Researcher: The target is a STAS-like domain-containing protein from Bacillaceae: MNINVFDIIGRSALSMSKGNDLYEVIIRHIKKGEKITLNFENVEMFASLFFNTSIGRLLKDYKPEELSEKVRFENLTPVGKDLLRRSIRNSAEYFSNESVRTAIDKVVPEIEGKDR

The starting nanobody, numbered sequentially along its chain, is: QVQLVESGGGLVQAGGSLRLSCTASGYTSGINVMAWYRQAPGKERELVAAIEYDGIATYADSVKGRFTISRDNTKNTVSLQMDSLKPEDTAVYYCNALEVDDEDDDEEEFWGQGTQVTVSS

Modeller: All structures here are computed rather than measured, as is every verdict on whether a mutation strengthens, weakens or preserves binding.

Researcher: With the starting nanobody as the reference, what does Ala57→Leu/Tyr59→Trp/Asp105→Glu do?

Modeller: It ranks worse, and its placement on the target is uncertain. In the reference, CDR2's Ala57 grazes target Val79, Tyr59 grazes target Glu44 and Met45, and CDR3's Asp105 grazes target Met16. All three replacements are larger, but these faint contacts don't reveal which matters.

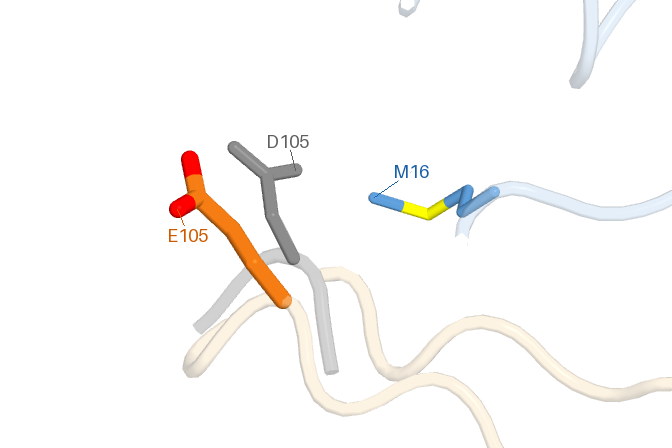
Asp105→Glu near target Met16, overlaid on the reference pose, with the old side chain gray, the new one orange and target residues blue. Each close-up shows one of several predicted models, with close polar atoms joined by dashes; the description keeps to bonds found in a majority of the models.

Researcher: How about Ala50→Val/Asp54→Glu/Asp105→Leu?

Modeller: This scores far below the reference, with no reliable binding geometry. In CDR2, Ala50 sits against target Leu14 and Asp54 forms a salt bridge with target Arg86. Valine might crowd the leucine, and glutamate carries the charge farther out, though neither is tested apart from the mutation at 105.

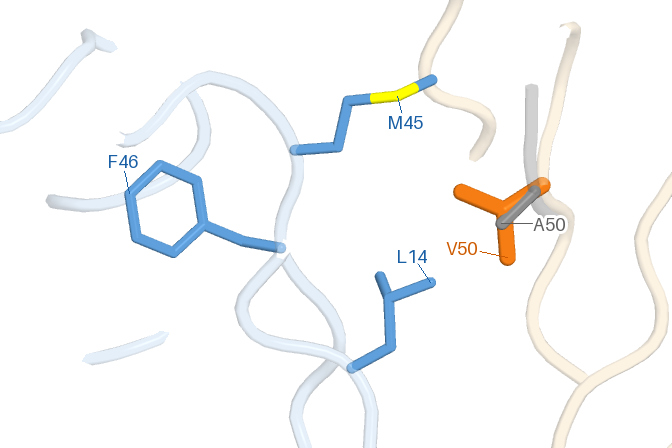
Ala50→Val with target Leu14, Met45 and Phe46.

Researcher: And Asp54→Tyr/Tyr59→Asn?

Modeller: The design is predicted to bind much more weakly and has no dependable pose. A bulky, neutral ring replaces the charge paired with target Arg86, while position 59 loses the ring that brushes target Glu44 and Met45. Either could contribute.

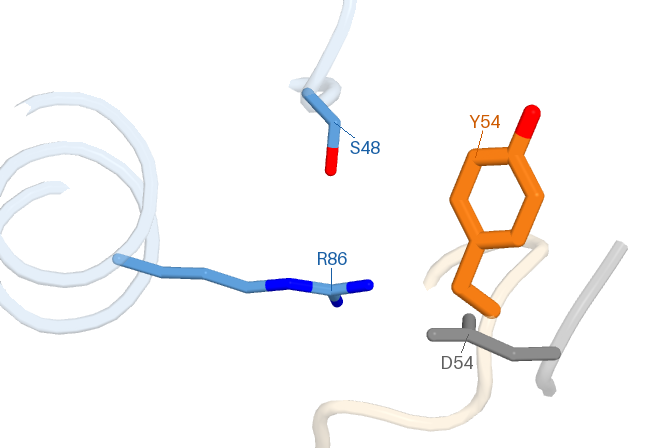
Asp54→Tyr with target Ser48 and Arg86.

Researcher: What happens with Asp54→Gly/Thr58→Asn?

Modeller: The modelled interface improves greatly, and this becomes the reference. Gly54 has no lasting contact with the target, so the salt bridge is dispensable here. Asn58 in CDR2 does what threonine did, lying against target Met45 and hydrogen bonding to the backbone of target Phe46.

Elsewhere, framework Leu47 leaves target Ser12, CDR2's Glu52 leaves target Ala47, and framework Asp61 loses its backbone hydrogen bond to target Glu44. The contacts alone don't explain the gain. Glycine may let the loop settle more comfortably, but the two mutations cannot be credited separately.

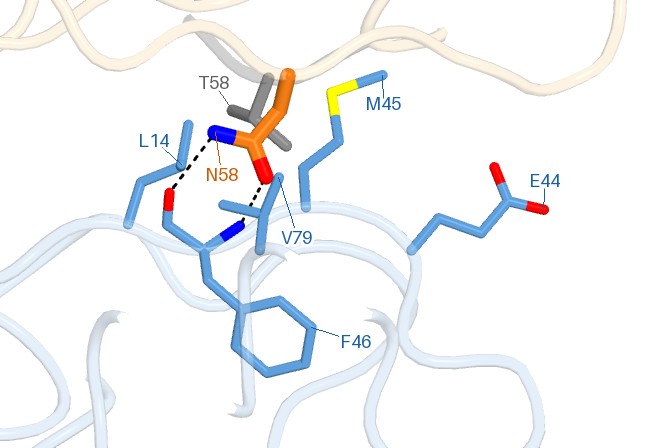
Thr58→Asn with target Leu14, Glu44, Met45, Phe46 and Val79.

Researcher: Carrying Gly54 and Asn58 forward, what about Asn32→Met/Val33→Met/Ala57→Tyr?

Modeller: It ranks far worse and cannot be placed with confidence. In CDR1, Asn32 rests on target Leu49, while Val33 skims target Leu14, Ala47 and Leu49. Two long methionines, plus a ring at 57 near target Val79, may be more than this surface accommodates.

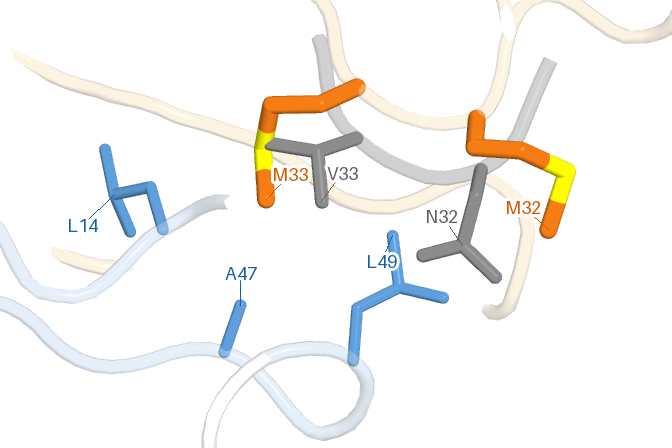
Val33→Met and Asn32→Met with target Leu14, Ala47 and Leu49.

Researcher: How does Val33→Met/Tyr59→Phe/Asp105→Glu fare?

Modeller: It is predicted to impair binding severely. Met33 and Glu52 both gain contact with target Ala47, and Phe59 brushes target Met45 as tyrosine did. Asp105 lies against target Met16 in this reference, whereas Glu105 only grazes Met16 and target Lys60. That loosening may contribute, and the added contacts bring no net benefit.

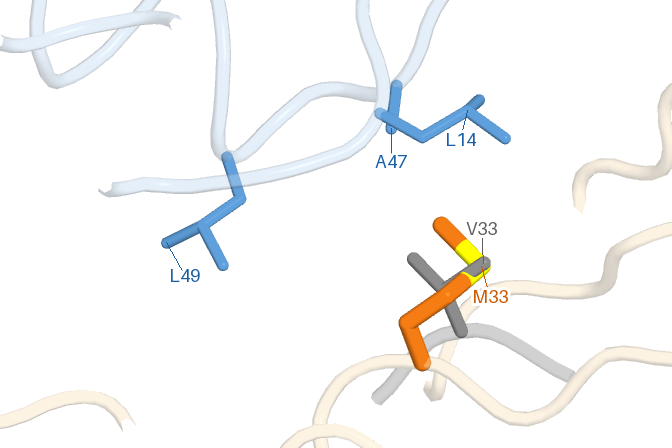
Val33→Met with target Leu14, Ala47 and Leu49.

Researcher: What of Glu52→Pro/Asn58→Gly/Glu107→Arg?

Modeller: The modelled interface deteriorates sharply, leaving no trustworthy pose. Glu52 hydrogen bonds to both the side chain and backbone of target Ser48, Asn58 to the backbone of target Phe46, and CDR3's Glu107 to the backbone of target Met16 and Ser17. Proline and glycine lack polar side chains, and arginine donates hydrogen bonds where glutamate accepts them. Disturbing all these anchors together plausibly explains the loss.

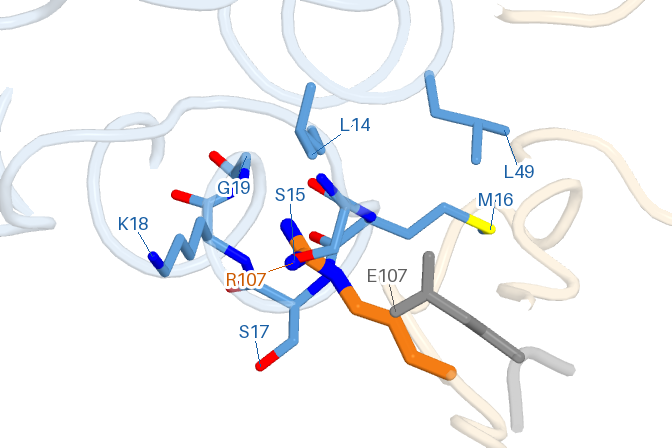
Glu107→Arg, overlaid on the reference pose, with target Leu14, Ser15, Met16 and Ser17.

Researcher: And Tyr59→Leu/Glu107→Gln?

Modeller: That scores far below the reference. Leu59 still grazes target Met45. Gln107 stays against target Ser15 and Met16 and keeps the hydrogen bond to the Met16 backbone, but loses the one to Ser17. A carboxylate can accept through both oxygens, which may suit neighbouring backbone NH groups better than an amide does, although Leu59 could share the blame.

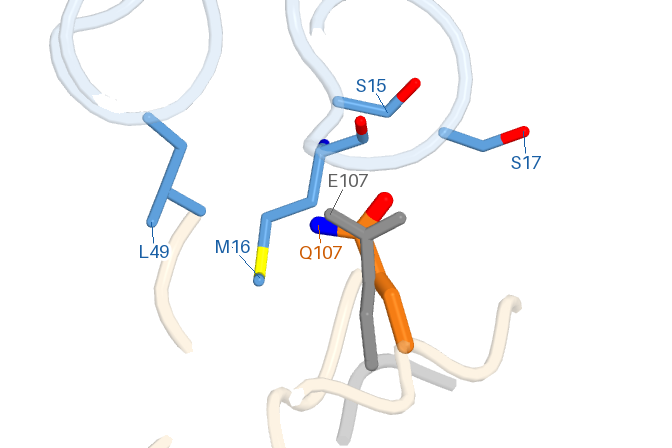
Glu107→Gln with target Ser15, Met16, Ser17 and Leu49.

Researcher: What does Asn32→Thr/Glu52→Asp give?

Modeller: Binding is predicted to be much weaker. Thr32 still meets target Leu49. Asp52 retains the hydrogen bonds to target Ser48 but no longer nestles against it. CDR3's Val100 also loses target Leu49, while Glu107 gains a bond to the side chain of target Ser17. The shorter acid may preserve the bonds at the expense of the surrounding fit.

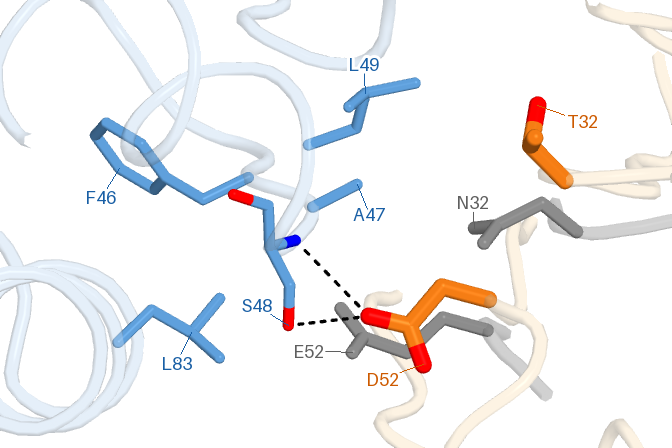
Glu52→Asp and Asn32→Thr with target Phe46, Ala47, Ser48, Leu49 and Leu83.

Researcher: How about Asn58→Gly/Tyr59→Val/Leu98→Lys?

Modeller: It ranks far worse, with its position unresolved. Glycine again removes the side chain that meets target Met45 and the Phe46 backbone. In CDR3, Leu98 rests against target Ser15, and lysine would bring a charge near target Leu14. Both are plausible costs, and the role of Val59 is unclear.

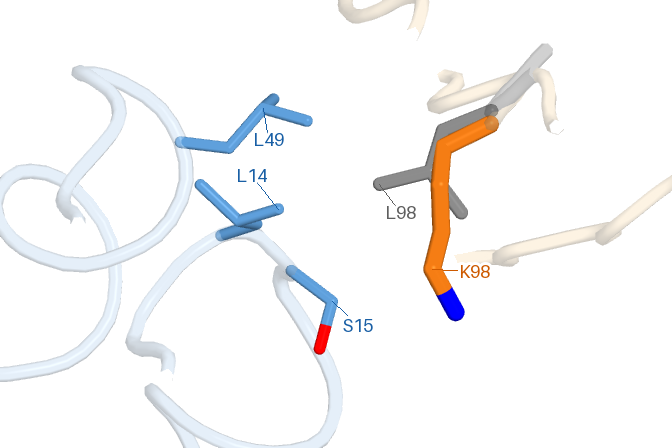
Leu98→Lys, overlaid on the reference pose, with target Leu14, Ser15 and Leu49.

Researcher: What about Asn32→His/Ala57→Gly/Tyr59→Ile?

Modeller: This scores below the reference. His32 keeps the contact with target Leu49, Ile59 remains at the edge of target Met45, and Glu52 regains target Ala47. Gly57 gives up alanine's light touch on target Val79. Such small shifts offer no clear explanation.

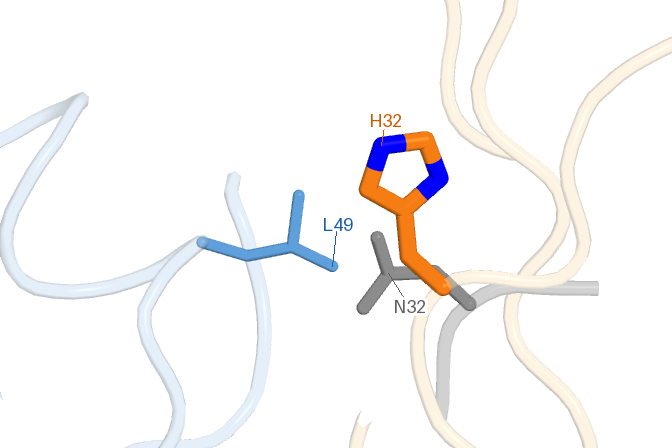
Asn32→His with target Leu49.

Researcher: And Val33→Ile/Ala57→Thr?

Modeller: The pair is predicted to impair binding greatly. Ile33 makes fuller contact with target Leu14 and Ala47, Glu52 also reaches Ala47, and Thr57 just brushes target Val79. However, Asn32 comes away from target Leu49. Extra bulk at 33 may shift CDR1, which would fit the poor showing of both Met33 designs, though none isolates that position.

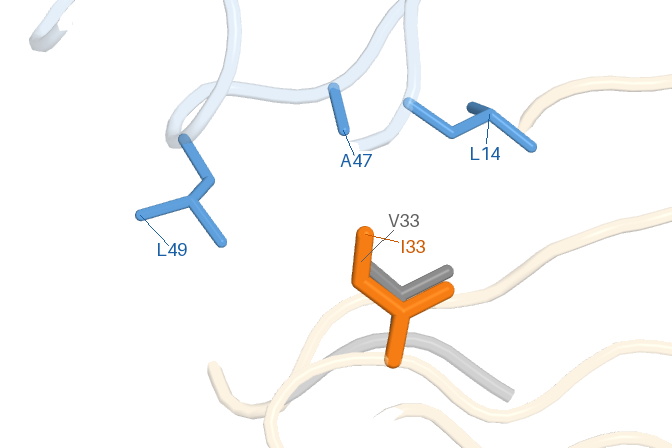
Val33→Ile with target Leu14, Ala47 and Leu49.

Researcher: What is the outcome for Asn32→Phe/Glu52→Asp/Asp105→Glu?

Modeller: The modelled interface deteriorates. Phe32 lies against target Leu49 and Glu105 against target Met16, like their predecessors. Asp52 bonds to the side chain of target Ser48 but loses the backbone bond and the close fit. Both Asp52 designs lose that fit, suggesting that glutamate's extra length is useful.

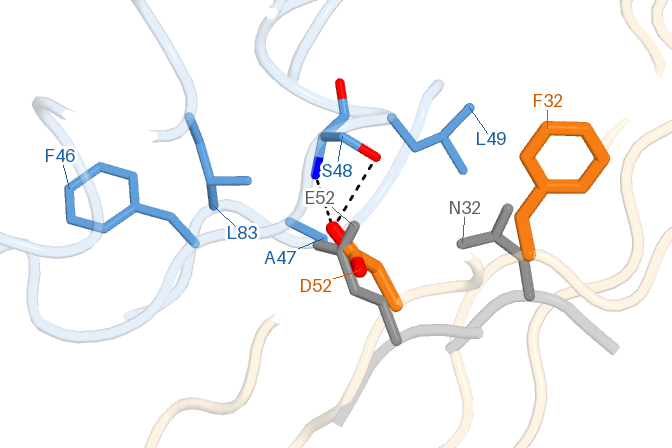
Glu52→Asp and Asn32→Phe with target Phe46, Ala47, Ser48, Leu49 and Leu83.

Researcher: How does Asn58→His/Val100→Ile/Glu107→Asn do?

Modeller: It falls far below the reference, and no convincing pose emerges. Histidine may be too bulky to reproduce the bond to target Phe46, while Asn107 is neutral and may be too short for the backbone of target Met16 and Ser17. Ile100 also enlarges a residue already touching target Met16 and Leu49, so the cause is ambiguous.

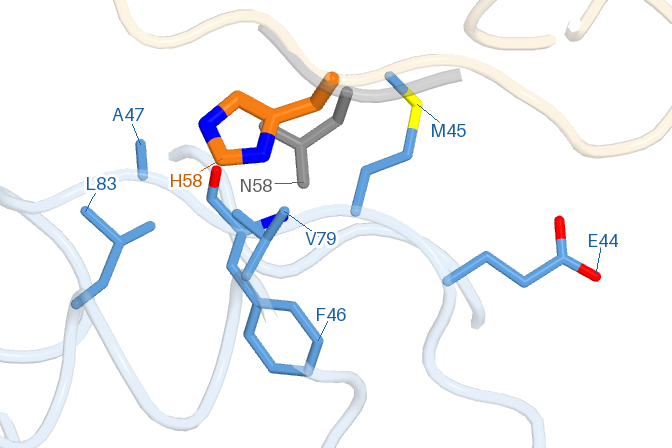
Asn58→His with target Glu44, Met45, Phe46, Ala47, Val79 and Leu83.

Researcher: And Asn32→Asp/Tyr59→Trp/Leu98→Val?

Modeller: This is predicted to bind far more weakly. Asp32 stays against target Leu49, putting a charge beside a hydrophobic side chain. Trp59 still only skims target Met45 despite its size. Val98 loses target Ser15 and merely grazes Leu49. The new charge or the lost contact could be responsible.

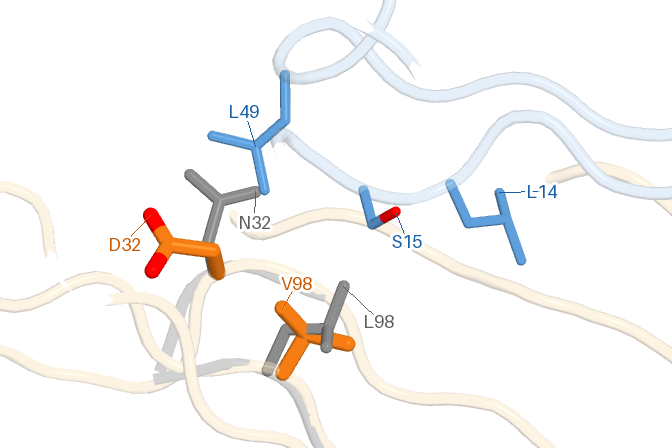
Leu98→Val and Asn32→Asp with target Leu14, Ser15 and Leu49.

Researcher: What happens with Ile56→Val/Tyr59→His/Leu98→Pro?

Modeller: It ranks better and becomes the reference. In CDR2, Val56 keeps isoleucine's contact with target Leu83 but drops target Arg86, and His59 remains marginal at target Met45. Pro98 sits against target Leu14 instead of Ser15. Val33 also closes on Leu14 as Leu47 leaves it, Glu52 regains target Ala47, and Val100 releases target Met16 and Leu49.

CDR3's Glu99 now lies against target Ser15 and Met16, hydrogen bonding to the backbone of Met16 and Ser17 and to the Ser17 side chain. Glu107, which held that site, only brushes Ser17. Proline restricts the backbone and may reshape CDR3 to allow this handover, though the three mutations are only assessed together.

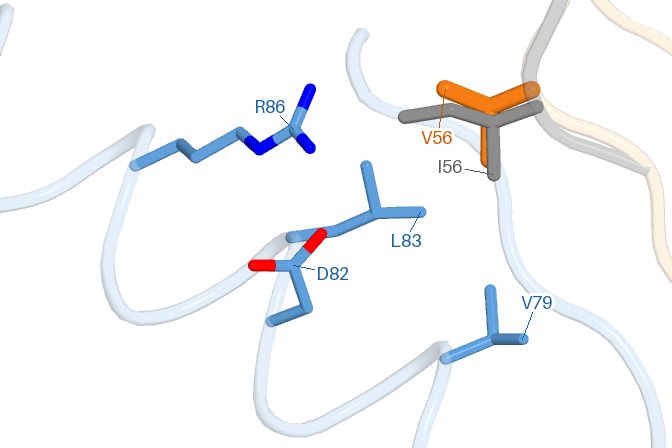
Ile56→Val with target Val79, Asp82, Leu83 and Arg86.

Researcher: With Val56, His59 and Pro98 also carried forward, what about Asn58→Leu/Glu99→Asp/Glu107→Phe?

Modeller: The design scores far below the reference and lacks a credible pose. Asn58 here touches target Met45 and Val79 and bonds to the Phe46 backbone, a bond that leucine's side chain cannot make. Asp99 may fall short of target Met16 and Ser17, and Phe107 removes the other glutamate that could serve there.

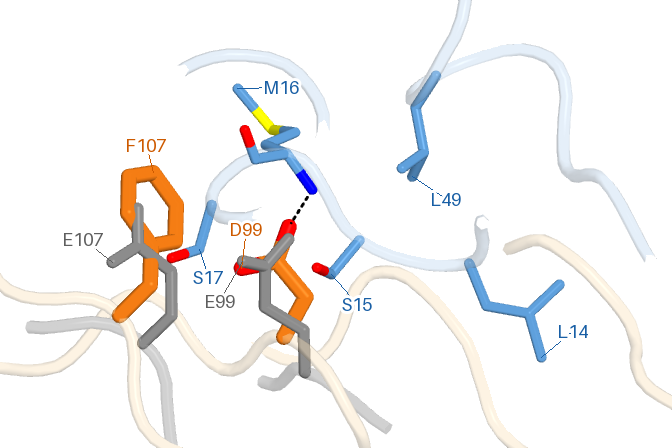
Glu99→Asp and Glu107→Phe with target Leu14, Ser15, Met16, Ser17 and Leu49.

Researcher: And Asn58→Val/Glu99→His?

Modeller: It ranks far worse, again without a well-defined placement. Valine resembles the original Thr58 in shape but has no hydroxyl for bonding to target Phe46. Histidine is probably a poor substitute for the carboxylate at target Met16 and Ser17. Either loss might suffice.

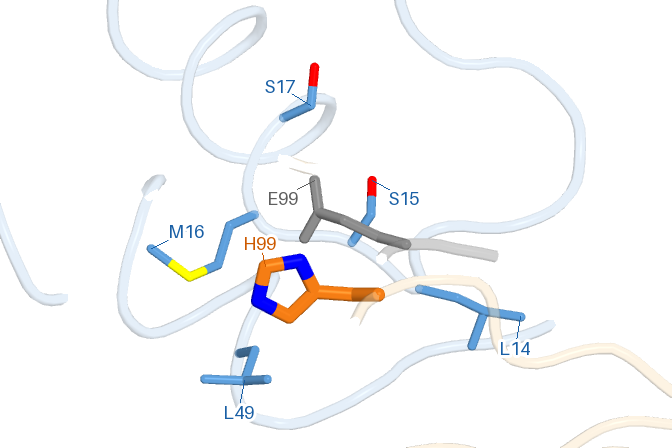
Glu99→His with target Leu14, Ser15, Met16, Ser17 and Leu49.

Researcher: Which design is best overall?

Modeller: The one carrying Asp54→Gly/Ile56→Val/Thr58→Asn/Tyr59→His/Leu98→Pro. It ranks far better than the start, and its interface is predicted with confidence. Its sequence is: QVQLVESGGGLVQAGGSLRLSCTASGYTSGINVMAWYRQAPGKERELVAAIEYGGVANHADSVKGRFTISRDNTKNTVSLQMDSLKPEDTAVYYCNAPEVDDEDDDEEEFWGQGTQVTVSS

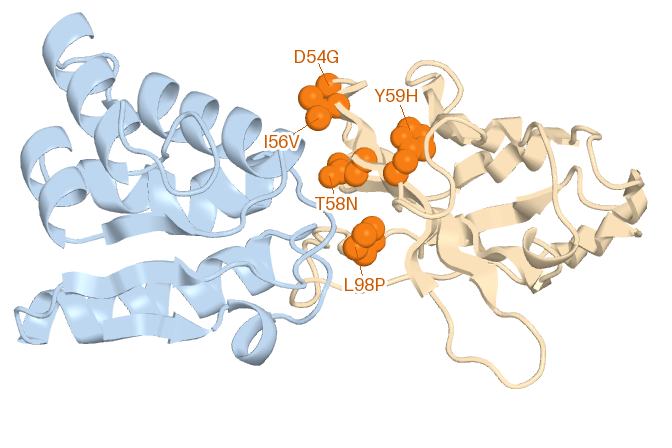
The final complex, with the target pale blue, the binder pale orange and side chains that differ from the start as orange spheres.

Researcher: What does this target want from a binder?

Modeller: The predictions favor polar anchors that reach the target's backbone. These are glutamate at binder position 52 for target Ser48, a compact hydrogen-bonding side chain at 58 for target Phe46, and a CDR3 glutamate for target Met16 and Ser17. The best design uses Asn58 and Glu99, where the start uses Thr58 and Glu107.

Around these, they favor modest nonpolar side chains: binder Val33, Ala50 and Pro98 against target Leu14, Leu47 against target Met45, and Val56 against target Leu83. Binder Asn32 covers target Leu49, and glycine serves at 54 without a salt bridge to target Arg86.

The predictions argue against shortening or neutralizing the anchoring glutamates, putting glycine, histidine or a hydrophobic residue at 58, and adding bulk at 33 or 57. Every design combines mutations, so these preferences are inferences from combinations, and whether any of the designs really binds is unknown.